# Shaping a nanobody against a DUF4351 protein

The target is a DUF4351 domain-containing protein from Cyanophyceae, the cyanobacteria, and the sequence here may be just one domain of it.

Target: MLDLKTTDITQSRFYQEVVEVGRQEGLQAGLQEGLQTGLQEGLRAGEADLILRQLTRKYGTLTSEVNQQIRALTITELGDLGEALLDFVEISDLETWLSHCGSLS

Starting nanobody: QVQLQESGGGLVQAGGSLRLSCTTSGFTGLGLKNSWFRQAPGEEREFVGAIYLLIPRTDYADSVKGRFTISRDNAKNTFYLQMNSLKTEDTAVYYCARTSTDYSGGIYRVWGQGTQVTVSS

Modelled complex:
Amino acid sequence: MLDLKTTDITQSRFYQEVVEVGRQEGLQAGLQEGLQTGLQEGLRAGEADLILRQLTRKYGTLTSEVNQQIRALTITELGDLGEALLDFVEISDLETWLSHCGSLS
Amino acid sequence: QVQLQESGGGLVQAGGSLRLSCTTSGFTGLGLKNSWFRQAPGEEREFVGAIYLLIPRTDYADSVKGRFTISRDNAKNTFYLQMNSLKTEDTAVYYCARTSTDYSGGIYRVWGQGTQVTVSS
């Protein structure tokens, strides 16, 4: 016999199941977003590290301001710098590139 | 629209100290170097020192080595000349300057208006 007490318990379990599915879906979305963000930042940071090592080998120790500016570049800008630095001769070539990269993007 | 503005000049007794400031504005990029020059009456403008902006290097004229120090505060777009053990021959108008590159990679310099430093005996 399905009475009102049984119906109330079923409605409560259904509500709990809907809430739990919502919590699991929120956790899944947050984890996936966090993994994607972490991967993108890791690739960007790794490319910045490589470029800074190459520039340091070319010019010696760079100032902290150059380091900060290069680490703030987008992945696209870092790729462009990685290609451009192959043609750098004087350190003024780096300064010229850095002073104009914003106008190109 | 680029500007350099010196401040901090004045009268000081020999053996004393003074700190000059140079505030920069309107520049794009980091620049190559910021410099101090000075000019005494009847003389040519002479180099005092420079701080490089891409590598951690400072250069000084022999006449000021060990007495003058250049530093910078990039958050304030300002660089400084700390002058210690001042001599009467340090009396001059002091100019700040910034060396940068233009879009074509040409090198150019912009000057401040100058600030008077007078060292009395």

Residues are numbered sequentially along each chain, without an antibody numbering scheme. The target's site comprises a loop, G60 to T63, and helical residues including Y59, E65, V66, Q69 and several from I91 to H100.

At the start, the binder's CDR1 lies against the helices, CDR2 follows the loop, and CDR3 reaches target S92, E95, T96 and H100. In the binder's framework, R72 forms a salt bridge and N74 a hydrogen bond with target E65.

Every structure and binding outcome here comes from computation rather than experiment. Each step modifies the incumbent, meaning the best design so far.

## The helical face from S92 to H100

Step 1 makes Y103I and G105Y in CDR3, and the computed outcome is strongly negative for binding. In the incumbent, binder Y103 rests against target H100, while G105 grazes target T96. The variant cannot be placed reliably. Either the lost ring or the bulk added at the glycine could be responsible.

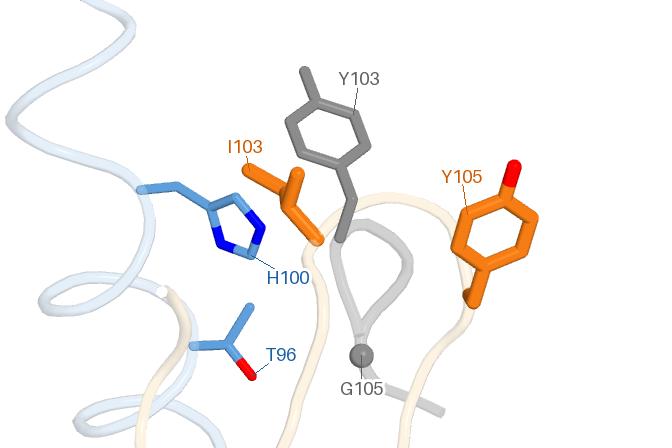
Y103I and G105Y are laid onto the earlier pose near target T96 and H100, with old side chains gray, new ones orange and target residues blue. Dashes in these pictures mark polar contacts in a single prediction; the text goes by what most predictions agree on, which may be fewer bonds.

Step 2 pairs T28A with L32Y in CDR1, and predicted binding is far weaker than the incumbent's. Binder T28 only brushes target S99, whereas L32 packs against target S92 and E95. No dependable pose emerges afterward. Crowding by the larger tyrosine is plausible, but neither change is tested alone.

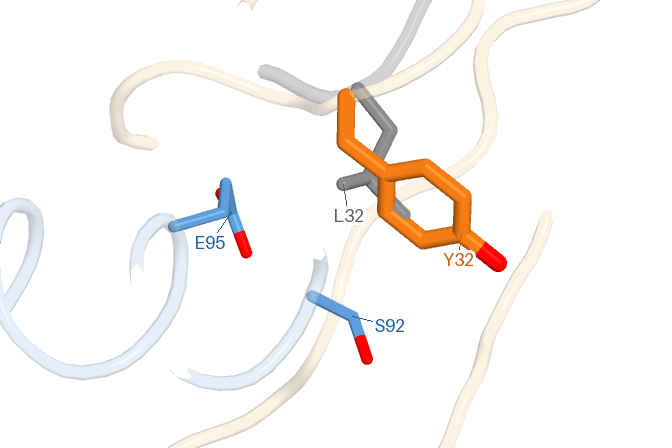
L32Y is shown beside target S92 and E95.

Step 3, T101M in CDR3, is a large predicted regression from the incumbent. The threonine lies against target S92, E95 and T96 and hydrogen-bonds to T96. Methionine is longer and has no hydroxyl, so it probably suits this close, polar patch poorly, though its modelled placement is too uncertain to tell.

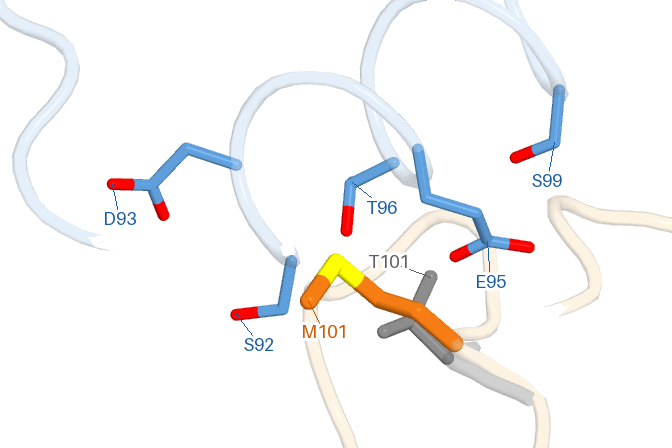
T101M is laid onto the earlier pose with target S92, D93, E95, T96 and S99.

## Around target T63 and E95

Step 4, L53H in CDR2, is predicted to leave the complex about as stable as before. Both residues hydrogen-bond to target T63 through their backbone, which may explain the tolerance. Elsewhere, binder T28 gains a backbone hydrogen bond to target S99 and L54 reaches target L94, while L30 loses target Q69. The starting design remains the incumbent.

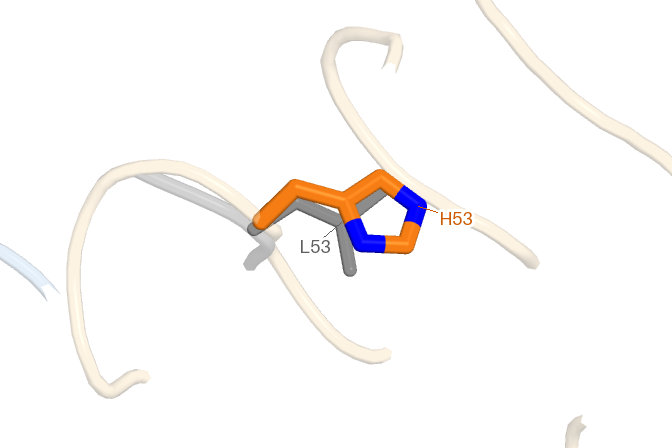
L53H is shown with no target residue close enough to draw.

Step 5 combines G29S in CDR1 with T99D in CDR3, and predicted binding improves. Binder G29 scarcely meets target S99, but serine packs against it and hydrogen-bonds to target E95, whose carboxylate is a good acceptor. Binder position 99 makes no steady target contact before or after. The new bond is a tempting explanation, although the two effects are not separated. Both changes are carried forward.

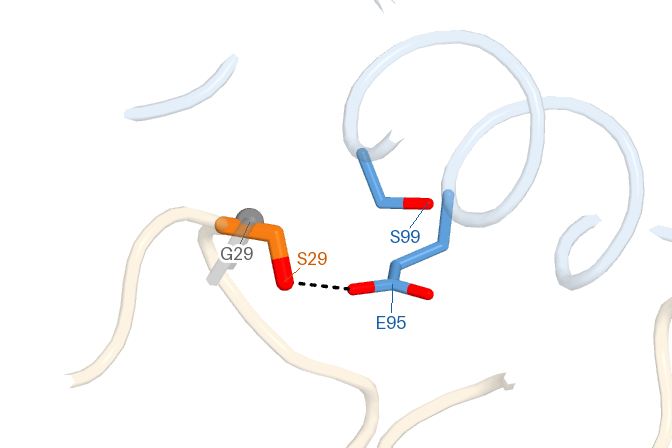
G29S is shown with target E95 and S99.

Step 6, L54F in CDR2, is computed to be strongly negative for binding. The leucine shares a backbone-to-backbone hydrogen bond with target T63 and nestles among target V66, I91 and E95. With phenylalanine, no convincing pose is found. Both residues are hydrophobic, which suggests that the ring's size or shape is the problem.

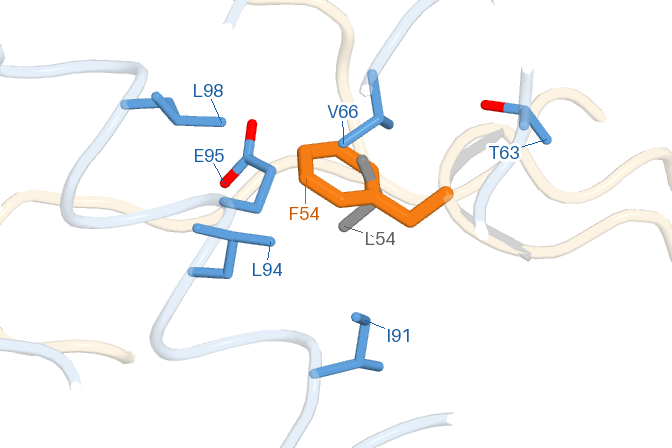
L54F is shown among target T63, V66, I91, L94, E95 and L98.

Step 7, S100R in CDR3, is roughly equivalent to the incumbent in predicted binding. Arginine could in principle pair with target E95, yet it only skims that residue, as serine does. Binder S29 also loses its hydrogen bond to E95. A nearby opposite charge does not guarantee a salt bridge, and the change is dropped.

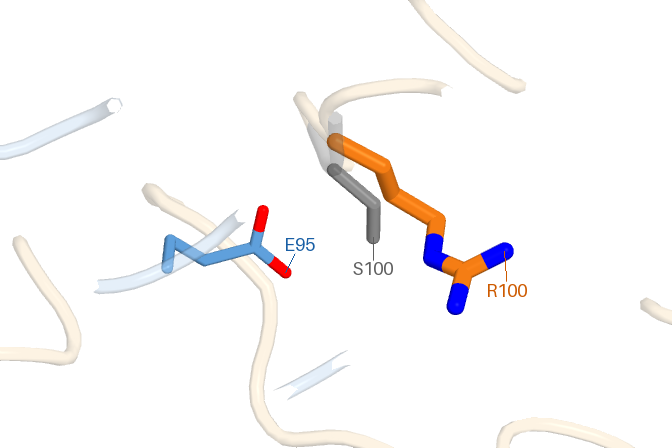
S100R is shown near target E95.

Step 8, Y103S, brings essentially no predicted change from the incumbent and is not kept. The tyrosine packs against target H100 and, in this incumbent, also makes a backbone hydrogen bond to it. Serine only grazes target T96 and H100. The ring therefore seems dispensable, which casts suspicion on G105Y in step 1 without clearing Y103I.

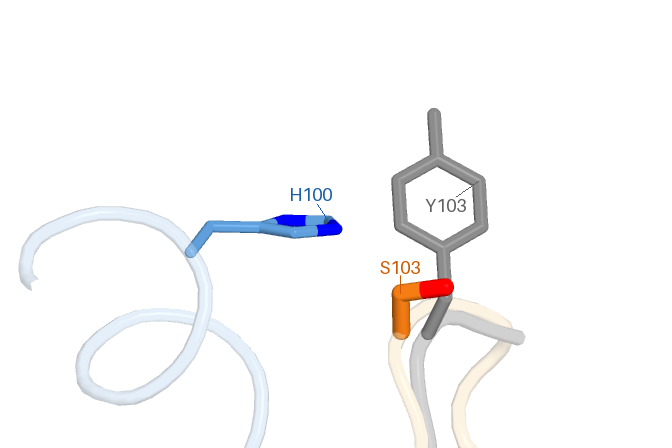
Y103S is shown beside target H100.

Step 9, G31Y in CDR1, is predicted to destabilize the complex severely. The glycine's backbone hydrogen-bonds to target E95, and the variant has no trustworthy pose. Such a close approach may leave no room for a ring, or may need a backbone shape that glycine adopts more easily.

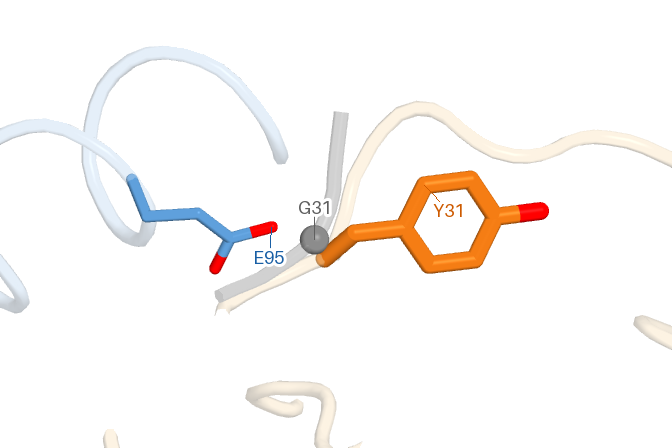
G31Y is laid onto the earlier pose next to target E95.

Step 10 makes S29H, and predicted binding holds about steady. Histidine keeps the hydrogen bond to target E95 and the contact with target S99, and adds packing against E95. This position appears to accept hydrogen-bonding side chains of quite different sizes. Serine stays.

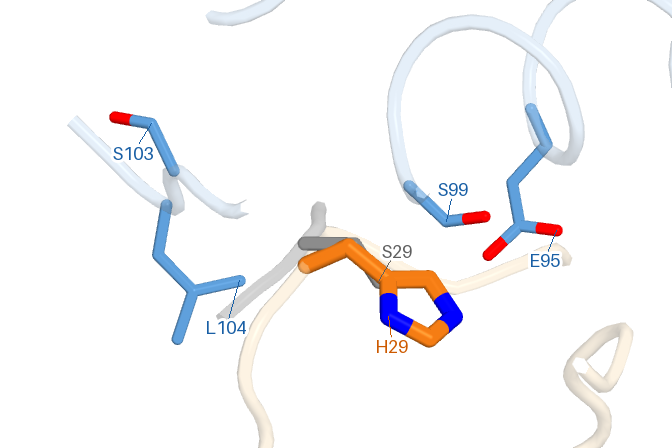
S29H is shown with target E95, S99, S103 and L104.

## The target loop and its neighboring helices

Step 11, P56E in CDR2, is computed to be positive for binding. Proline simply rests against target T61, whereas glutamate forms a backbone-to-backbone hydrogen bond with T61 and packs against both T61 and T63. Proline lacks an amide hydrogen and restricts the chain, so replacing it plausibly lets the backbones pair.

Other contacts shift too. Binder L32 gains target I91 and binder I55 gains target Y59, while binder S29 leaves target S99 and binder T101 loses backbone-mediated hydrogen bonds with target E95 and T96. P56E joins the incumbent.

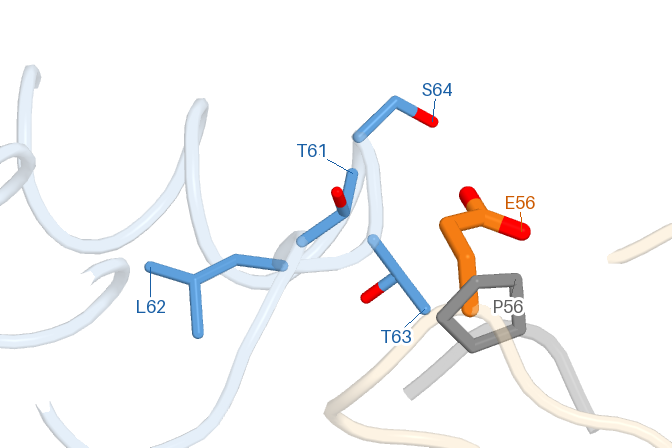
P56E is shown along target T61, L62, T63 and S64.

Step 12, L54K, gives far weaker predicted binding than the incumbent. Here the leucine contacts target V66, I91, L94 and E95 while its backbone pairs with target T63. The lysine variant cannot be positioned with confidence. Placing a charge in this mostly hydrophobic patch is probably costly, even with E95 nearby. Together with L54F, this suggests that both shape and nonpolar character matter.

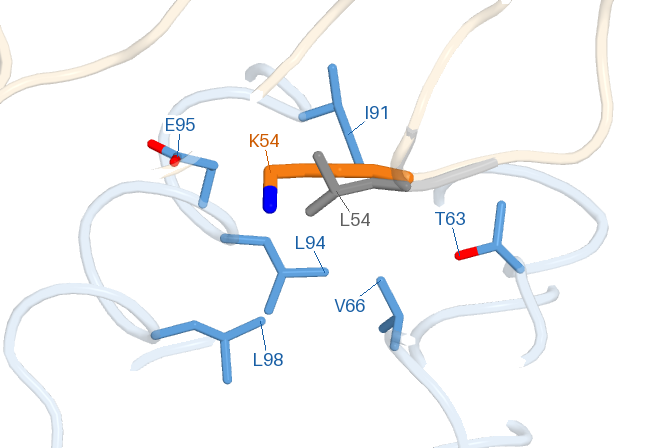
L54K is laid onto the earlier pose among target T63, V66, I91, L94, E95 and L98.

Step 13, E56N, is a predicted regression from the incumbent. Asparagine preserves the backbone bond with target T61 but loses the packing against T61 and T63. Removing proline thus seems to be only part of the gain in step 11, and glutamate's longer reach or its charge may also contribute.

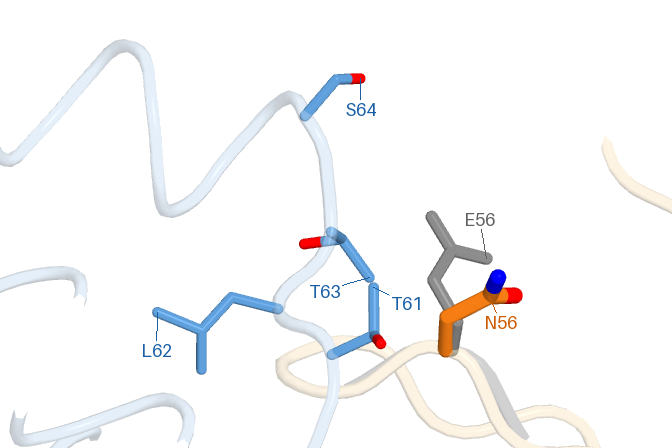
E56N is shown along target T61, L62, T63 and S64.

Step 14, Y52R in CDR2, is predicted to destabilize the complex. Either residue makes only glancing contact with target T63, so direct contacts do not explain the result. Binder L54 loses its packing against target L94, which may point to an indirect effect on CDR2.

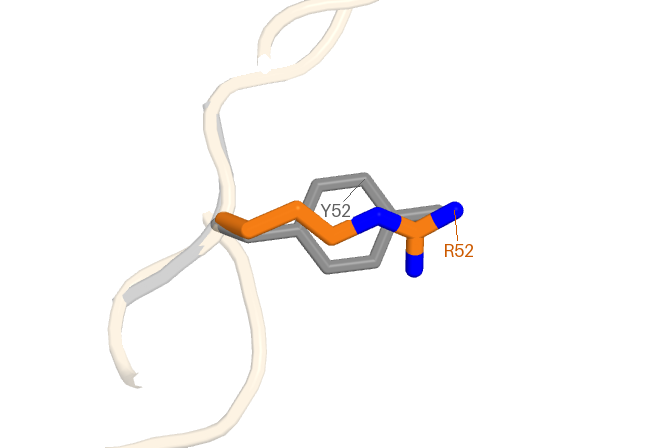
Y52R is shown with no target residue close enough to draw.

Step 15 combines I55N in CDR2 with T101S in CDR3, and predicted binding worsens sharply. Binder I55 packs against target Y59 and I91. Asparagine keeps I91 but trades the Y59 packing for a hydrogen bond to that residue's backbone. Binder S101 retains threonine's hydrogen bonds to target E95 and T96, adds a backbone bond to E95, and packs against T96 instead of S92.

Elsewhere, binder S29 and L53 lose their hydrogen bonds to target E95 and T63, respectively. Binder L30 moves from target V66 to Q69 and L98, and binder Y52 meets target I91. The new polar contacts apparently fail to offset this broad rearrangement, and neither change can be blamed alone.

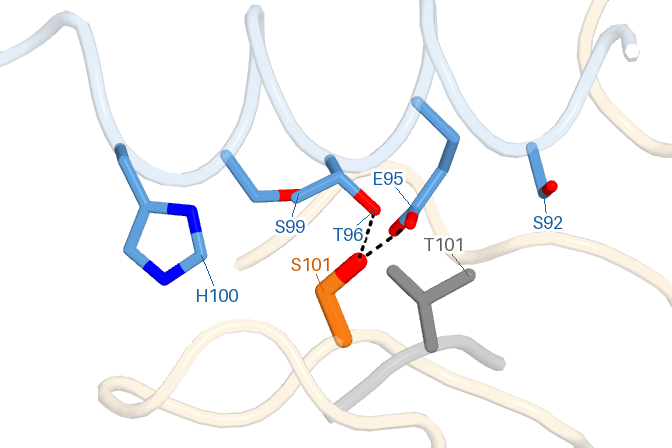
T101S is shown with target S92, E95, T96, S99 and H100.

Step 16, L30H in CDR1, has a positive computed outcome for binding. In the incumbent, the leucine packs only against target V66. Histidine keeps that contact, adds packing against target E65, hydrogen-bonds to target Q69 and makes a backbone hydrogen bond to target E95. A flat, polar ring plausibly suits this mixed surface. Binder L54 loses target L94 and binder T101 loses its hydrogen bonds to target E95 and T96, yet the change is kept.

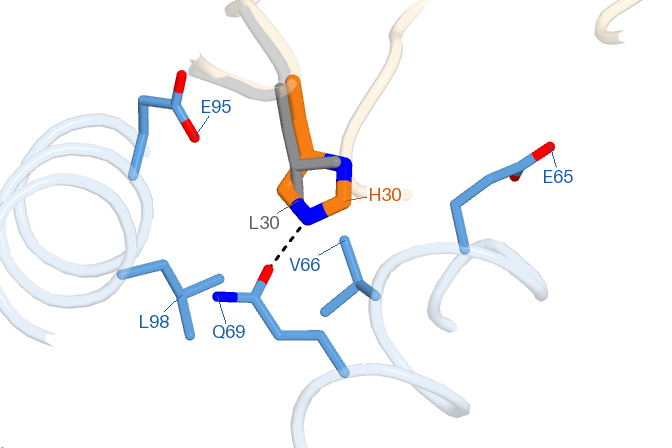
L30H is shown with target E65, V66, Q69, E95 and L98.

## The whole interface

The best design carries G29S, L30H, P56E and T99D. Its predicted binding is far better than the starting design's, and its interface is modelled with confidence.

Final nanobody: QVQLQESGGGLVQAGGSLRLSCTTSGFTSHGLKNSWFRQAPGEEREFVGAIYLLIERTDYADSVKGRFTISRDNAKNTFYLQMNSLKTEDTAVYYCARDSTDYSGGIYRVWGQGTQVTVSS

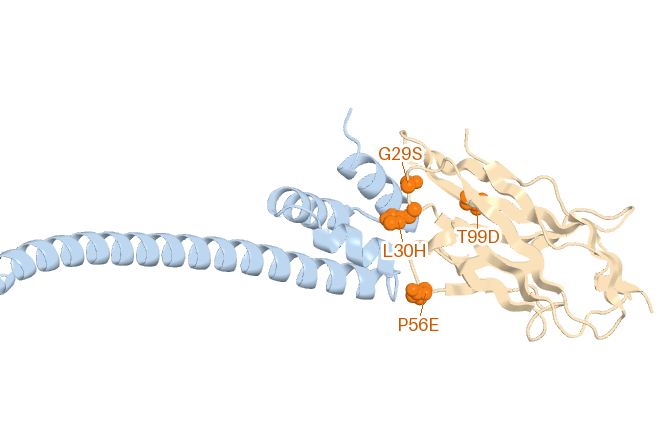
The final complex is shown with the target pale blue, the binder pale orange and side chains that differ from the start as orange spheres.

The predictions favor a CDR1 that gathers hydrogen bonds around target E95. That means serine or histidine at binder position 29, histidine at 30 to reach target Q69 as well, and glycine at 31, with L32 packing alongside. In CDR2 they favor backbone bonds from positions 53, 54 and 56 to the target loop, leucine at 54 against target V66 and I91, and glutamate over proline or asparagine at 56. Binder R72 and N74 hold target E65, though neither is varied.

Binder positions 53, 100 and 103 each tolerate the single substitution tried. The predictions argue against an aromatic ring at 31 or 54, lysine at 54, arginine at 52, and methionine in place of the compact, polar T101. They also disfavor Y103I with G105Y, T28A with L32Y, and I55N with T101S, each judged only as a pair.